The target was a bacterial sugar phosphate isomerase/epimerase, or possibly one domain of it.

Target sequence: MENRRTFLKKSLVGATAMALLPQAMQAARIKTQGVQLYTVRSDMDKDPTATLQKVAAIGYKEVELAGYREGKFYGKTPAEFRKLLGDNGLKAISGHVSTAVLKNGLNEMIEASATIGQKFIVCPFTAPQERKSLDDFKTLVELFSKTGEACKKAGIQFAYHNHAFEFDLVEGQMLFDYLLQNIPNDLMTMEMDIFWTVKAGQDPVAYFEKYPNRFALWHVKDMDKTEKKEFTEVGQGVIDFKKIFQNAGKAGMKHFFVEQDVCKRPPLESIKMSFDYLKKLKY

Its site consisted of loops and helical segments, engaged by an 89-residue minibinder.

Starting binder: QDDPYDEEASYLAMRFYMAMDRGDAEEAQRFFEKVLKRQRKQAREMLENLVEFLKDKAKDRELVREFKRALGRDLRRFLPRRLLRELFQ

Computed backbone of the complex, before any changes:
């Protein structure tokens, strides 16, 4: 709630106080929701056309892709996939690609991403052998900086997406902080996965304060109430998304994507539950 | 053998490691099999990394048992016994 502005004017009377009341009484609302299609990966593998129709019918307007492989998206050419998105009123904001693609197929991937109108390219993972030492961290900084330069030339932003392991200490350093400290914002932003950050024992809001304007993308992913701290639908778990969204400005958040790695029900049903919760969320 | 770059195998390996990290032994096994069909060297590397992961998680006995159930045969098939000694005692 935007309460901090309302009580300032106790000693004031008249039109100024009246002009402030409506603004102070309104909470912010989420206007546009995105979904990471990894959540519905089985449905996308079977029938991308039908699945995207259902995603759009729920009310999602933005998607993040997980199916780029060898110049295609979910088996479709960039031109074909762009048409499929347009037919459903969907925008592909970002897409996940492996470090192998960054090393061996970067220009083709950037061209394909530009063709579908993608604004971000995201590396969601580093394999264990890529992060065993500080020398490995330096190699990742070089790779991601080179990727960021190429993306920037094409008008696309590069991002890294975390899991929990980026907060493990390697020679006294966390990979998460190391990347933020050694790669400037114009070459790499972060896609913070809220679930994995909390699972690693870290506070997302503290990170937004420590590195302001560095978290342009979020995965909005909730954690259940069990001791195992497993995935659940947004709003059914323990993560205080009201507080998270209240800090979107400090983070520099531009887009977010609902995601749920494992669903105990049909995944399309899970993303509808998450959509409905976030539609009602006041922050 | 000099295996050429295989983007699909790299994608499948990423899926294996993501499943491993979240403790999903059955999904990890499924993606191991898919990588094995394409790139035996990479599949072996994945099993070596799994051994290191399980050693780091040795206190979580249920997790270790789930992975031994799902991938124990493959571990014994593809890795030398000395790497597996602590897991299969």
């Amino acid at each position: 709630m935007e309460n901090r502005r309302t009580f300032l004017k106790k000693s004031l009377v008249g039109a100024t106080a009246m002009a402030l009341l409506p603004q102070a009484m309104q909470a912010a609302r989420i206007k546009t929701q995105g979904v990471q299609l990894y959540t519905v990966r089985s449905d996308m593998d079977k029938d991308p056309t039908a699945t995207l129709q259902k995603v759009a019918a729920i009310g999602y307007k933005e998607v993040e892709l997980a199916g780029y492989r060898e110049g295609k998206f979910y088996g479709k050419t960039p031109a074909e996939f762009r048409k499929l998105l347009g037919d459903n009123g969907l925008k592909a904001i970002s897409g996940h690609v492996s470090t192998a693609v960054l090393k061996n197929g970067l220009n083709e991937m950037i061209e394909a991403s530009a063709t579908i109108g993608q604004k971000f390219i995201v590396c969601p993972f580093t394999a264990p052998q890529e992060r065993k030492s500080l020398d490995d961290f330096k190699t990742l900084v070089e790779l991601f900086s080179k990727t960021g330069e190429a993306c920037k030339k094409a008008g696309i932003q590069f991002a890294y997406h975390n899991h929990a392991f980026e907060f493990d200490l390697v020679e006294g350093q966390m990979l998460f902080d190391y990347l933020l400290q050694n790669i400037p914002n114009d070459l790499m932003t972060m896609e913070m996965d809220i679930f994995w950050t909390v699972k690693a024992g870290q506070d997302p809001v503290a990170y937004f304060e420590k590195y302001p304007n560095r978290f342009a993308l979020w995965h909005v992913k909730d954690m259940d109430k069990t001791e195992k701290k497993e995935f659940t639908e947004v709003g059914q778990g323990v993560i205080d998304f009201k507080k998270i969204f209240q800090n979107a400005g400090k983070a520099g958040m531009k887009h977010f994507f609902v995601e749920q790695d494992v669903c105990k029900r049909p995944p399309l049903e899970s993303i509808k539950m998450s959509f409905d919760y976030l539609k009602k969320l006041k922050y | 053998q000099d295996d050429p770059y295989d983007e699909e195998a790299s994608y499948l390996a990423m899926r294996f490691y993501m499943a491993m990290d979240r403790g999903d032994a059955e999904e990890a096994q499924r993606f191991f099999e898919k990588v094995l069909k394409r790139q035996r060297k990479q599949a072996r590397e994945m099993l070596e990394n799994l051994v290191e992961f399980l050693k780091d998680k040795a206190k979580d006995r249920e997790l270790v048992r789930e992975f031994k159930r799902a991938l124990g045969r493959d571990l014994r098939r593809f890795l030398p016994r000395r790497l597996l000694r602590e897991l299969f005692q």

The binder's first helix ran from the target's charged R69 and E70 toward an aromatic region containing Y38, F125, F165 and W196. All structures described here, and all gains, losses and unchanged outcomes, were computed rather than measured. Each design was made from the best one so far, called the baseline, and compared with it.

## Design 1: R15P

Binder R15, in helix 1, rested against target Y38 and lay near the like-charged R41. With R15P, predicted affinity seemed about the same as the baseline's. Proline only grazed Y38, and relief of charge repulsion may have offset the lost packing. The edit was not kept.

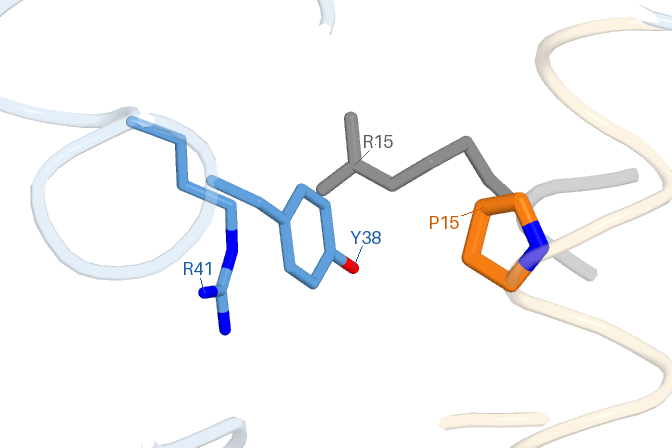
R15P beside target Y38 and R41, with the old side chain gray, the new one orange and target residues blue. Here and below, any dashes link polar atoms that lie close in one sampled model; the discussion ignores those that don't recur across predictions.

## Design 2: Y17P

Y17P replaced a helix 1 tyrosine that lay against target F125, A127 and P128. When it came to this edit, predicted binding got far worse. No reliable bound arrangement emerged. Proline probably cost both the ring's broad contact and a backbone hydrogen bond within the helix.

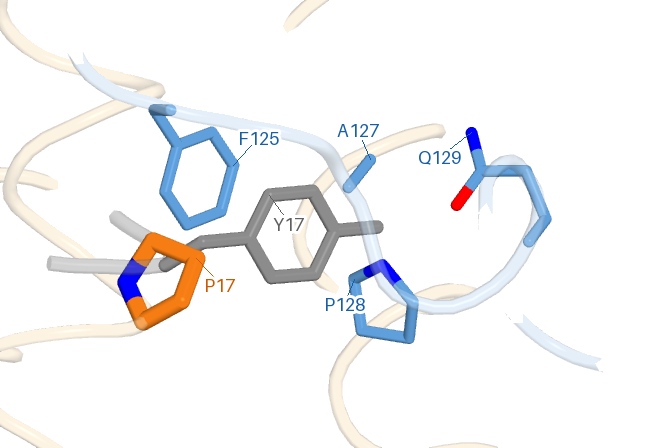
Y17P with target F125, A127, P128 and Q129.

## Design 3: E8K

E8K reversed the charge of a helix 1 glutamate that formed a salt bridge with target R69. The computed affinity marked a large decline from the baseline. Lysine put a positive charge beside R69, and binder E7 lost its hold on target E70, suggesting that repulsion disturbed this end of the helix.

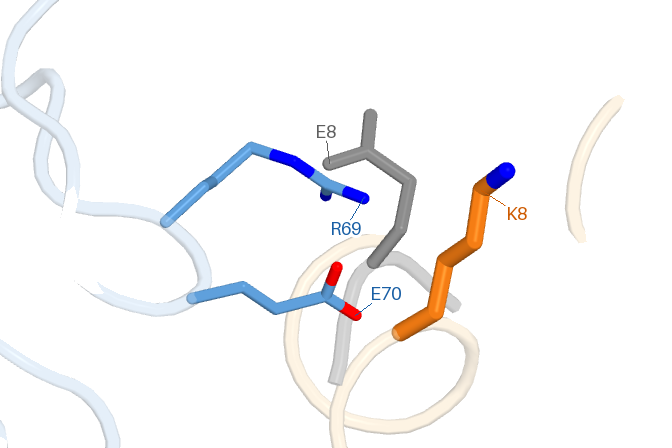
E8K with target R69 and E70.

## Design 4: E7I

Binder E7, at the start of helix 1, touched target E70 and V101 and hydrogen-bonded to the E70 backbone. The E7I variant's modelled affinity appeared lower than the baseline's. Isoleucine touched target A100 instead, apparently a poor exchange for all contact with E70.

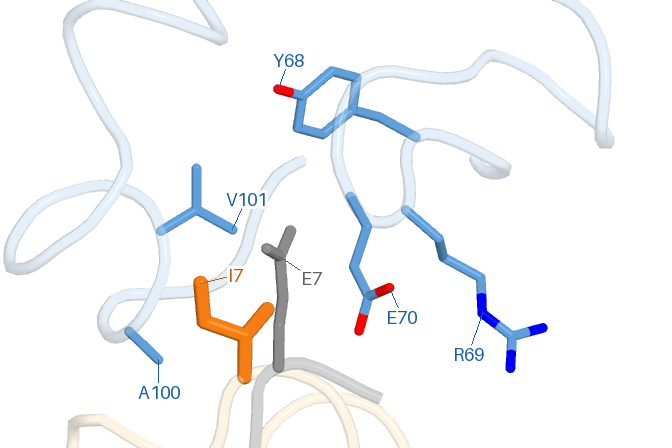
E7I with target E70, A100 and V101.

## Design 5: E8D

E8D shortened the binder's salt-bridge partner for target R69 by one carbon. Here, predicted binding became much worse. The binder could not be placed with confidence, which suggested that reach mattered as well as charge.

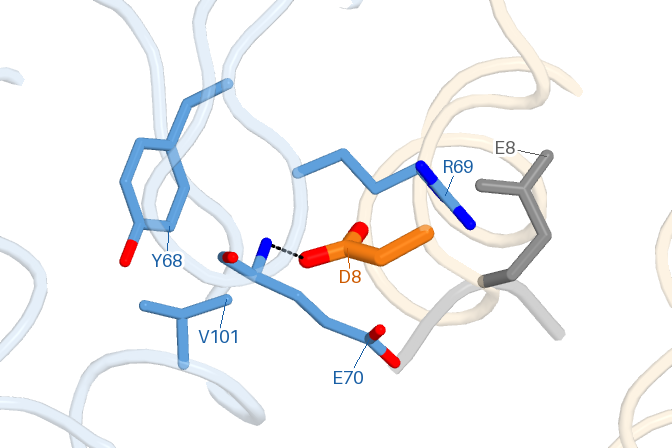
E8D with target Y68, R69, E70 and V101.

## Design 6: D21P

D21P altered a residue late in helix 1 that only brushed target H163, F165 and W196. The affinity estimate was a steep drop from the baseline. There was no dependable complex to inspect, but helix distortion or the loss of negative charge could have been responsible.

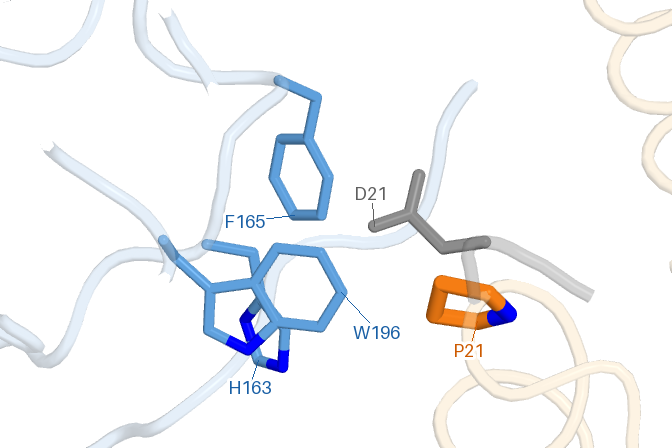
D21P with target H163, F165 and W196.

## Design 7: E8L and Y17F

E8L removed the charge paired with target R69, while Y17F removed the hydroxyl from the ring against target F125, A127 and P128. This variant's predicted affinity was far below the baseline's. Its placement was uncertain. The earlier edits at position 8 made E8L a plausible cause, but the two effects could not be separated.

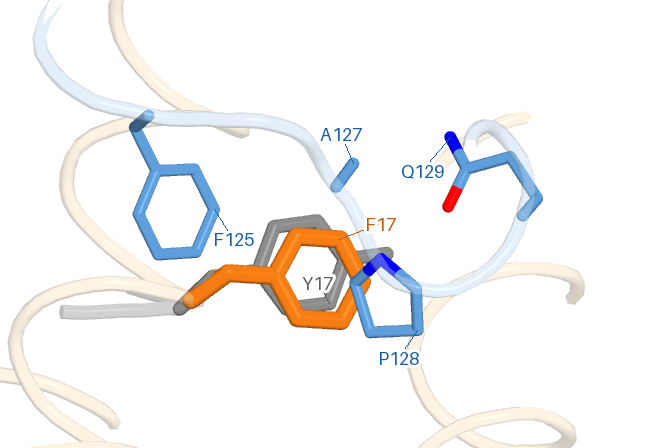
Y17F with target F125, A127, P128 and Q129.

## Design 8: D21L

D21L put a hydrophobic side chain where aspartate had skimmed target H163, F165 and W196. With this edit, modelled binding worsened sharply. No convincing complex formed. Since leucine suits helices, backbone strain was a less likely explanation than lost polarity or added bulk.

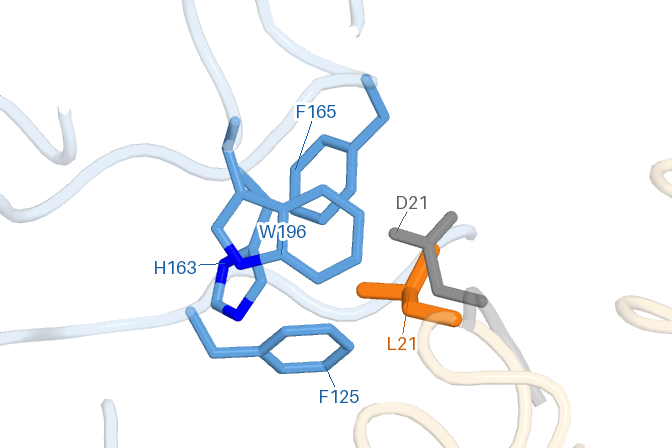
D21L with target F125, H163, F165 and W196.

## Design 9: N49L

Binder N49, in helix 3, touched target P128 and hydrogen-bonded to Q129. For N49L, computed affinity showed little departure from the baseline. Leucine lay against both residues, and binder E52 gained a salt bridge to target K132, perhaps compensating for the missing hydrogen bond. The edit was not retained.

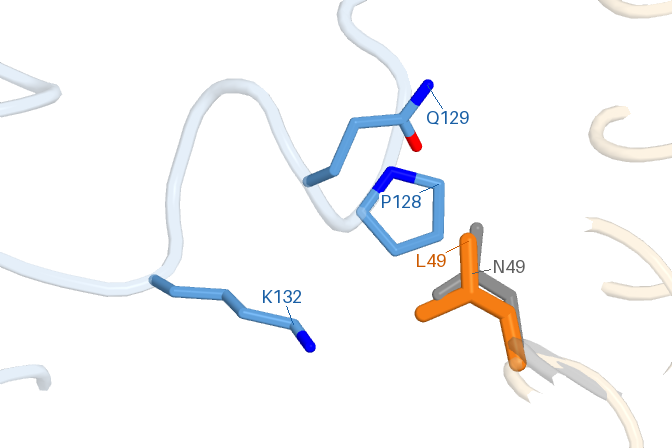
N49L with target P128, Q129 and K132.

## Design 10: D21Q

D21Q substituted a longer, neutral amide for the aspartate bordering target H163, F165 and W196. The variant's expected affinity was much lower than the baseline's. Again, no trustworthy arrangement emerged. Three unlike replacements had all removed the negative charge, suggesting that it mattered despite the aspartate's sparse contacts.

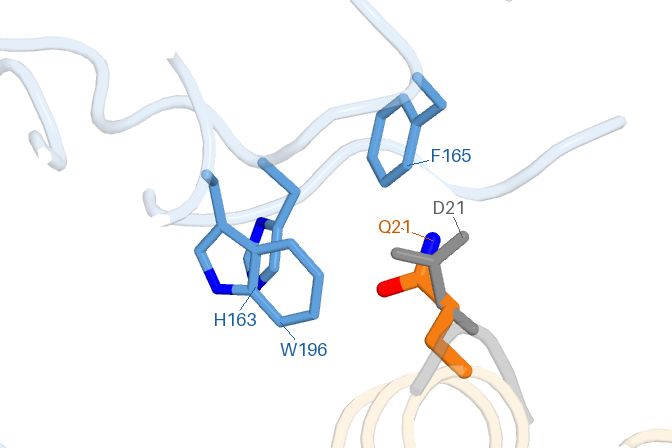
D21Q with target H163, F165 and W196.

## Design 11: Y11F

Y11F removed the hydroxyl from a helix 1 ring that leaned on target R69. In this case, predicted binding got far better. Phenylalanine kept that contact, while binder E52 gained a salt bridge to target K132 and binder R15 lost its close charge opposition with target R41. The ring's own contacts did not explain the gain, although a hydroxyl can be costly to bury without a partner. This design became the baseline.

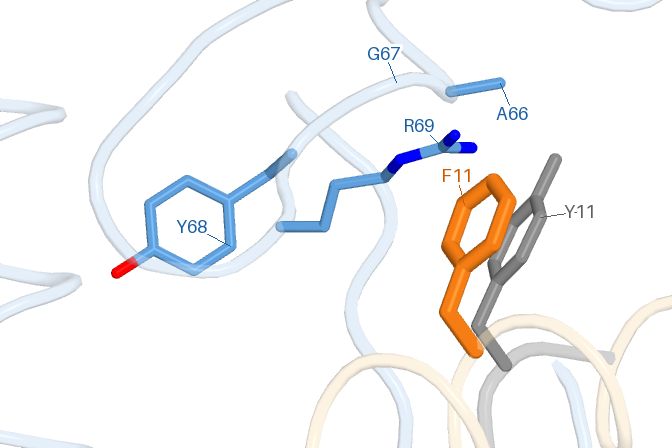
Y11F with target A66, G67, Y68 and R69.

## Design 12: E7H and M14F

E7H replaced the glutamate against target E70 and V101, and M14F replaced a helix 1 methionine nestled against target S98 and P124. The prediction was a large loss of affinity relative to the baseline. The binder had no well-defined position. A rigid ring may have fitted poorly where flexible methionine had sat, but neither edit was tested alone.

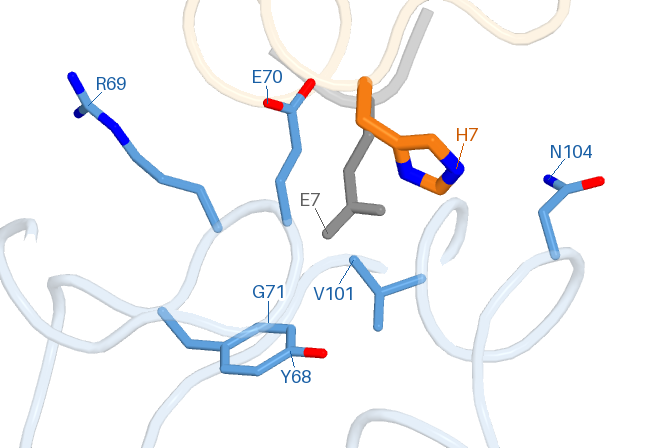
E7H, laid onto the earlier design's pose, with target R69, E70, V101 and N104.

## Design 13: E7P

E7P removed the binder side chain that touched target V101 and hydrogen-bonded to the E70 backbone. Compared with the baseline, the variant's predicted affinity was higher. Proline lost the hydrogen bond but, unlike isoleucine, stayed against E70, and binder M14 gained contact with target V97. Proline is well tolerated at the start of a helix and may have steadied this one. E7P joined Y11F in the baseline.

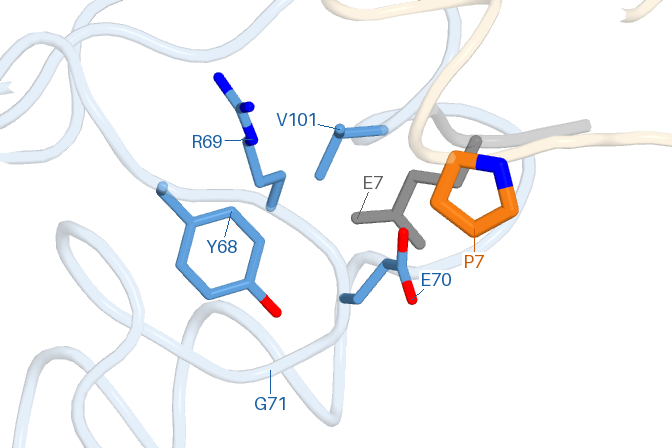
E7P with target R69, E70, G71 and V101.

## Design 14: E8D

E8D was tried again, on a baseline whose E8 paired with target R69 and lay near the like-charged E70. As for predicted binding, it got worse. Aspartate preserved both relationships, but among other shifts, binder R15 lost a hydrogen bond to the target's A66 backbone and binder Y17 left target P128. Keeping the salt bridge with a shorter side chain may have displaced the helix.

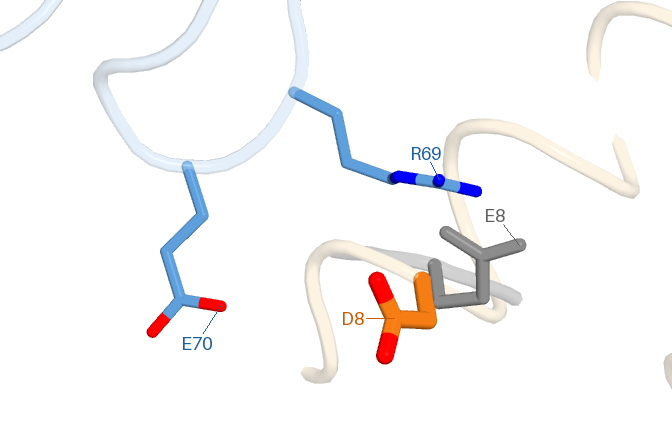
E8D with target R69 and E70.

## Design 15: E27D

E27D shortened a helix 2 glutamate that formed a salt bridge with target R41 in the baseline. Estimated affinity was essentially unchanged. Aspartate made no lasting target contact, while binder R15 gained a salt bridge to target D45. The original bridge seemed dispensable or replaceable, and the edit was not kept.

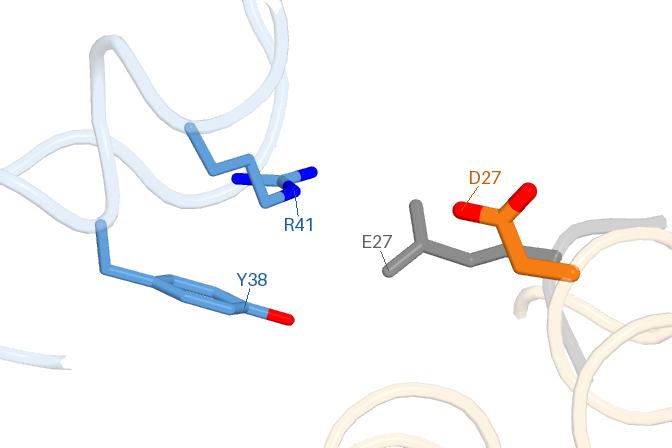
E27D with target Y38 and R41.

## Design 16: S10D and D21E

Both edits lay in helix 1, where S10 scarcely reached target A100 and D21 now rested against target F125 and F165. With S10D and D21E, computed affinity was higher than the baseline's. D10 hydrogen-bonded to target S98, and E21 kept its charge while adding contact with target H163. Binder R15 also exchanged its contacts with target Y38 and A66 for a salt bridge to D45. Either edit, or both, could have supplied the gain, and both were kept.

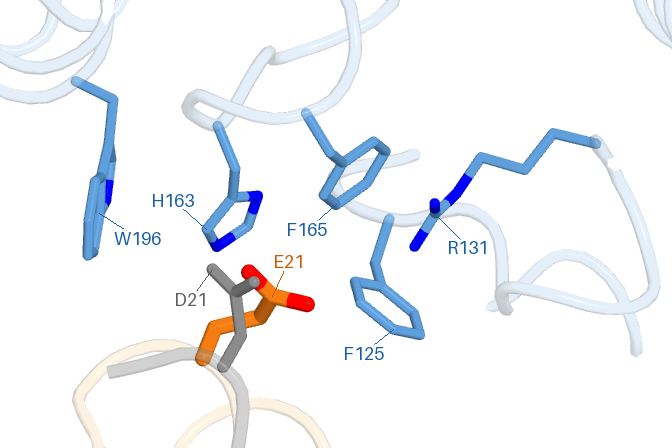
D21E with target F125, H163, F165 and W196.

## The resulting binder

The best design was design 16, which carried E7P, S10D, Y11F and D21E. It was predicted to bind far better than the starting binder, with a confidently modelled interface.

Final sequence: QDDPYDPEADFLAMRFYMAMERGDAEEAQRFFEKVLKRQRKQAREMLENLVEFLKDKAKDRELVREFKRALGRDLRRFLPRRLLRELFQ

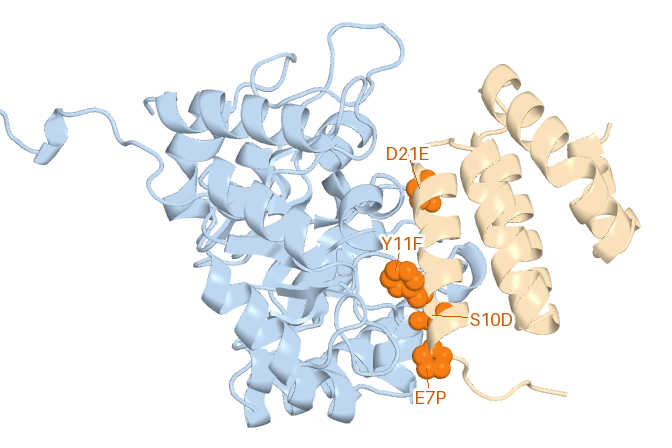
The final complex, with the target pale blue, the binder pale orange and side chains that differ from the start as orange spheres.

The predictions favored an interface carried by helix 1. Near target R69 and E70, they favored proline at binder position 7, glutamate at 8 for its charge and reach, and phenylalanine over tyrosine at 11. Farther along, binder M14, Y17 and M18 supplied hydrophobic packing around target F125. Aspartate at 10, facing target S98, and glutamate at 21, facing target H163 and F165, were favored as a pair. Binder positions 15, 27 and 49 each tolerated the one replacement tried.

The predictions disfavored shortening or reversing the acid at position 8, neutralizing position 21, and placing isoleucine at 7. Proline depended on location: it was favored at the start of the helix, tolerated at 15, and best avoided at 17 and 21, facing the target's aromatic region.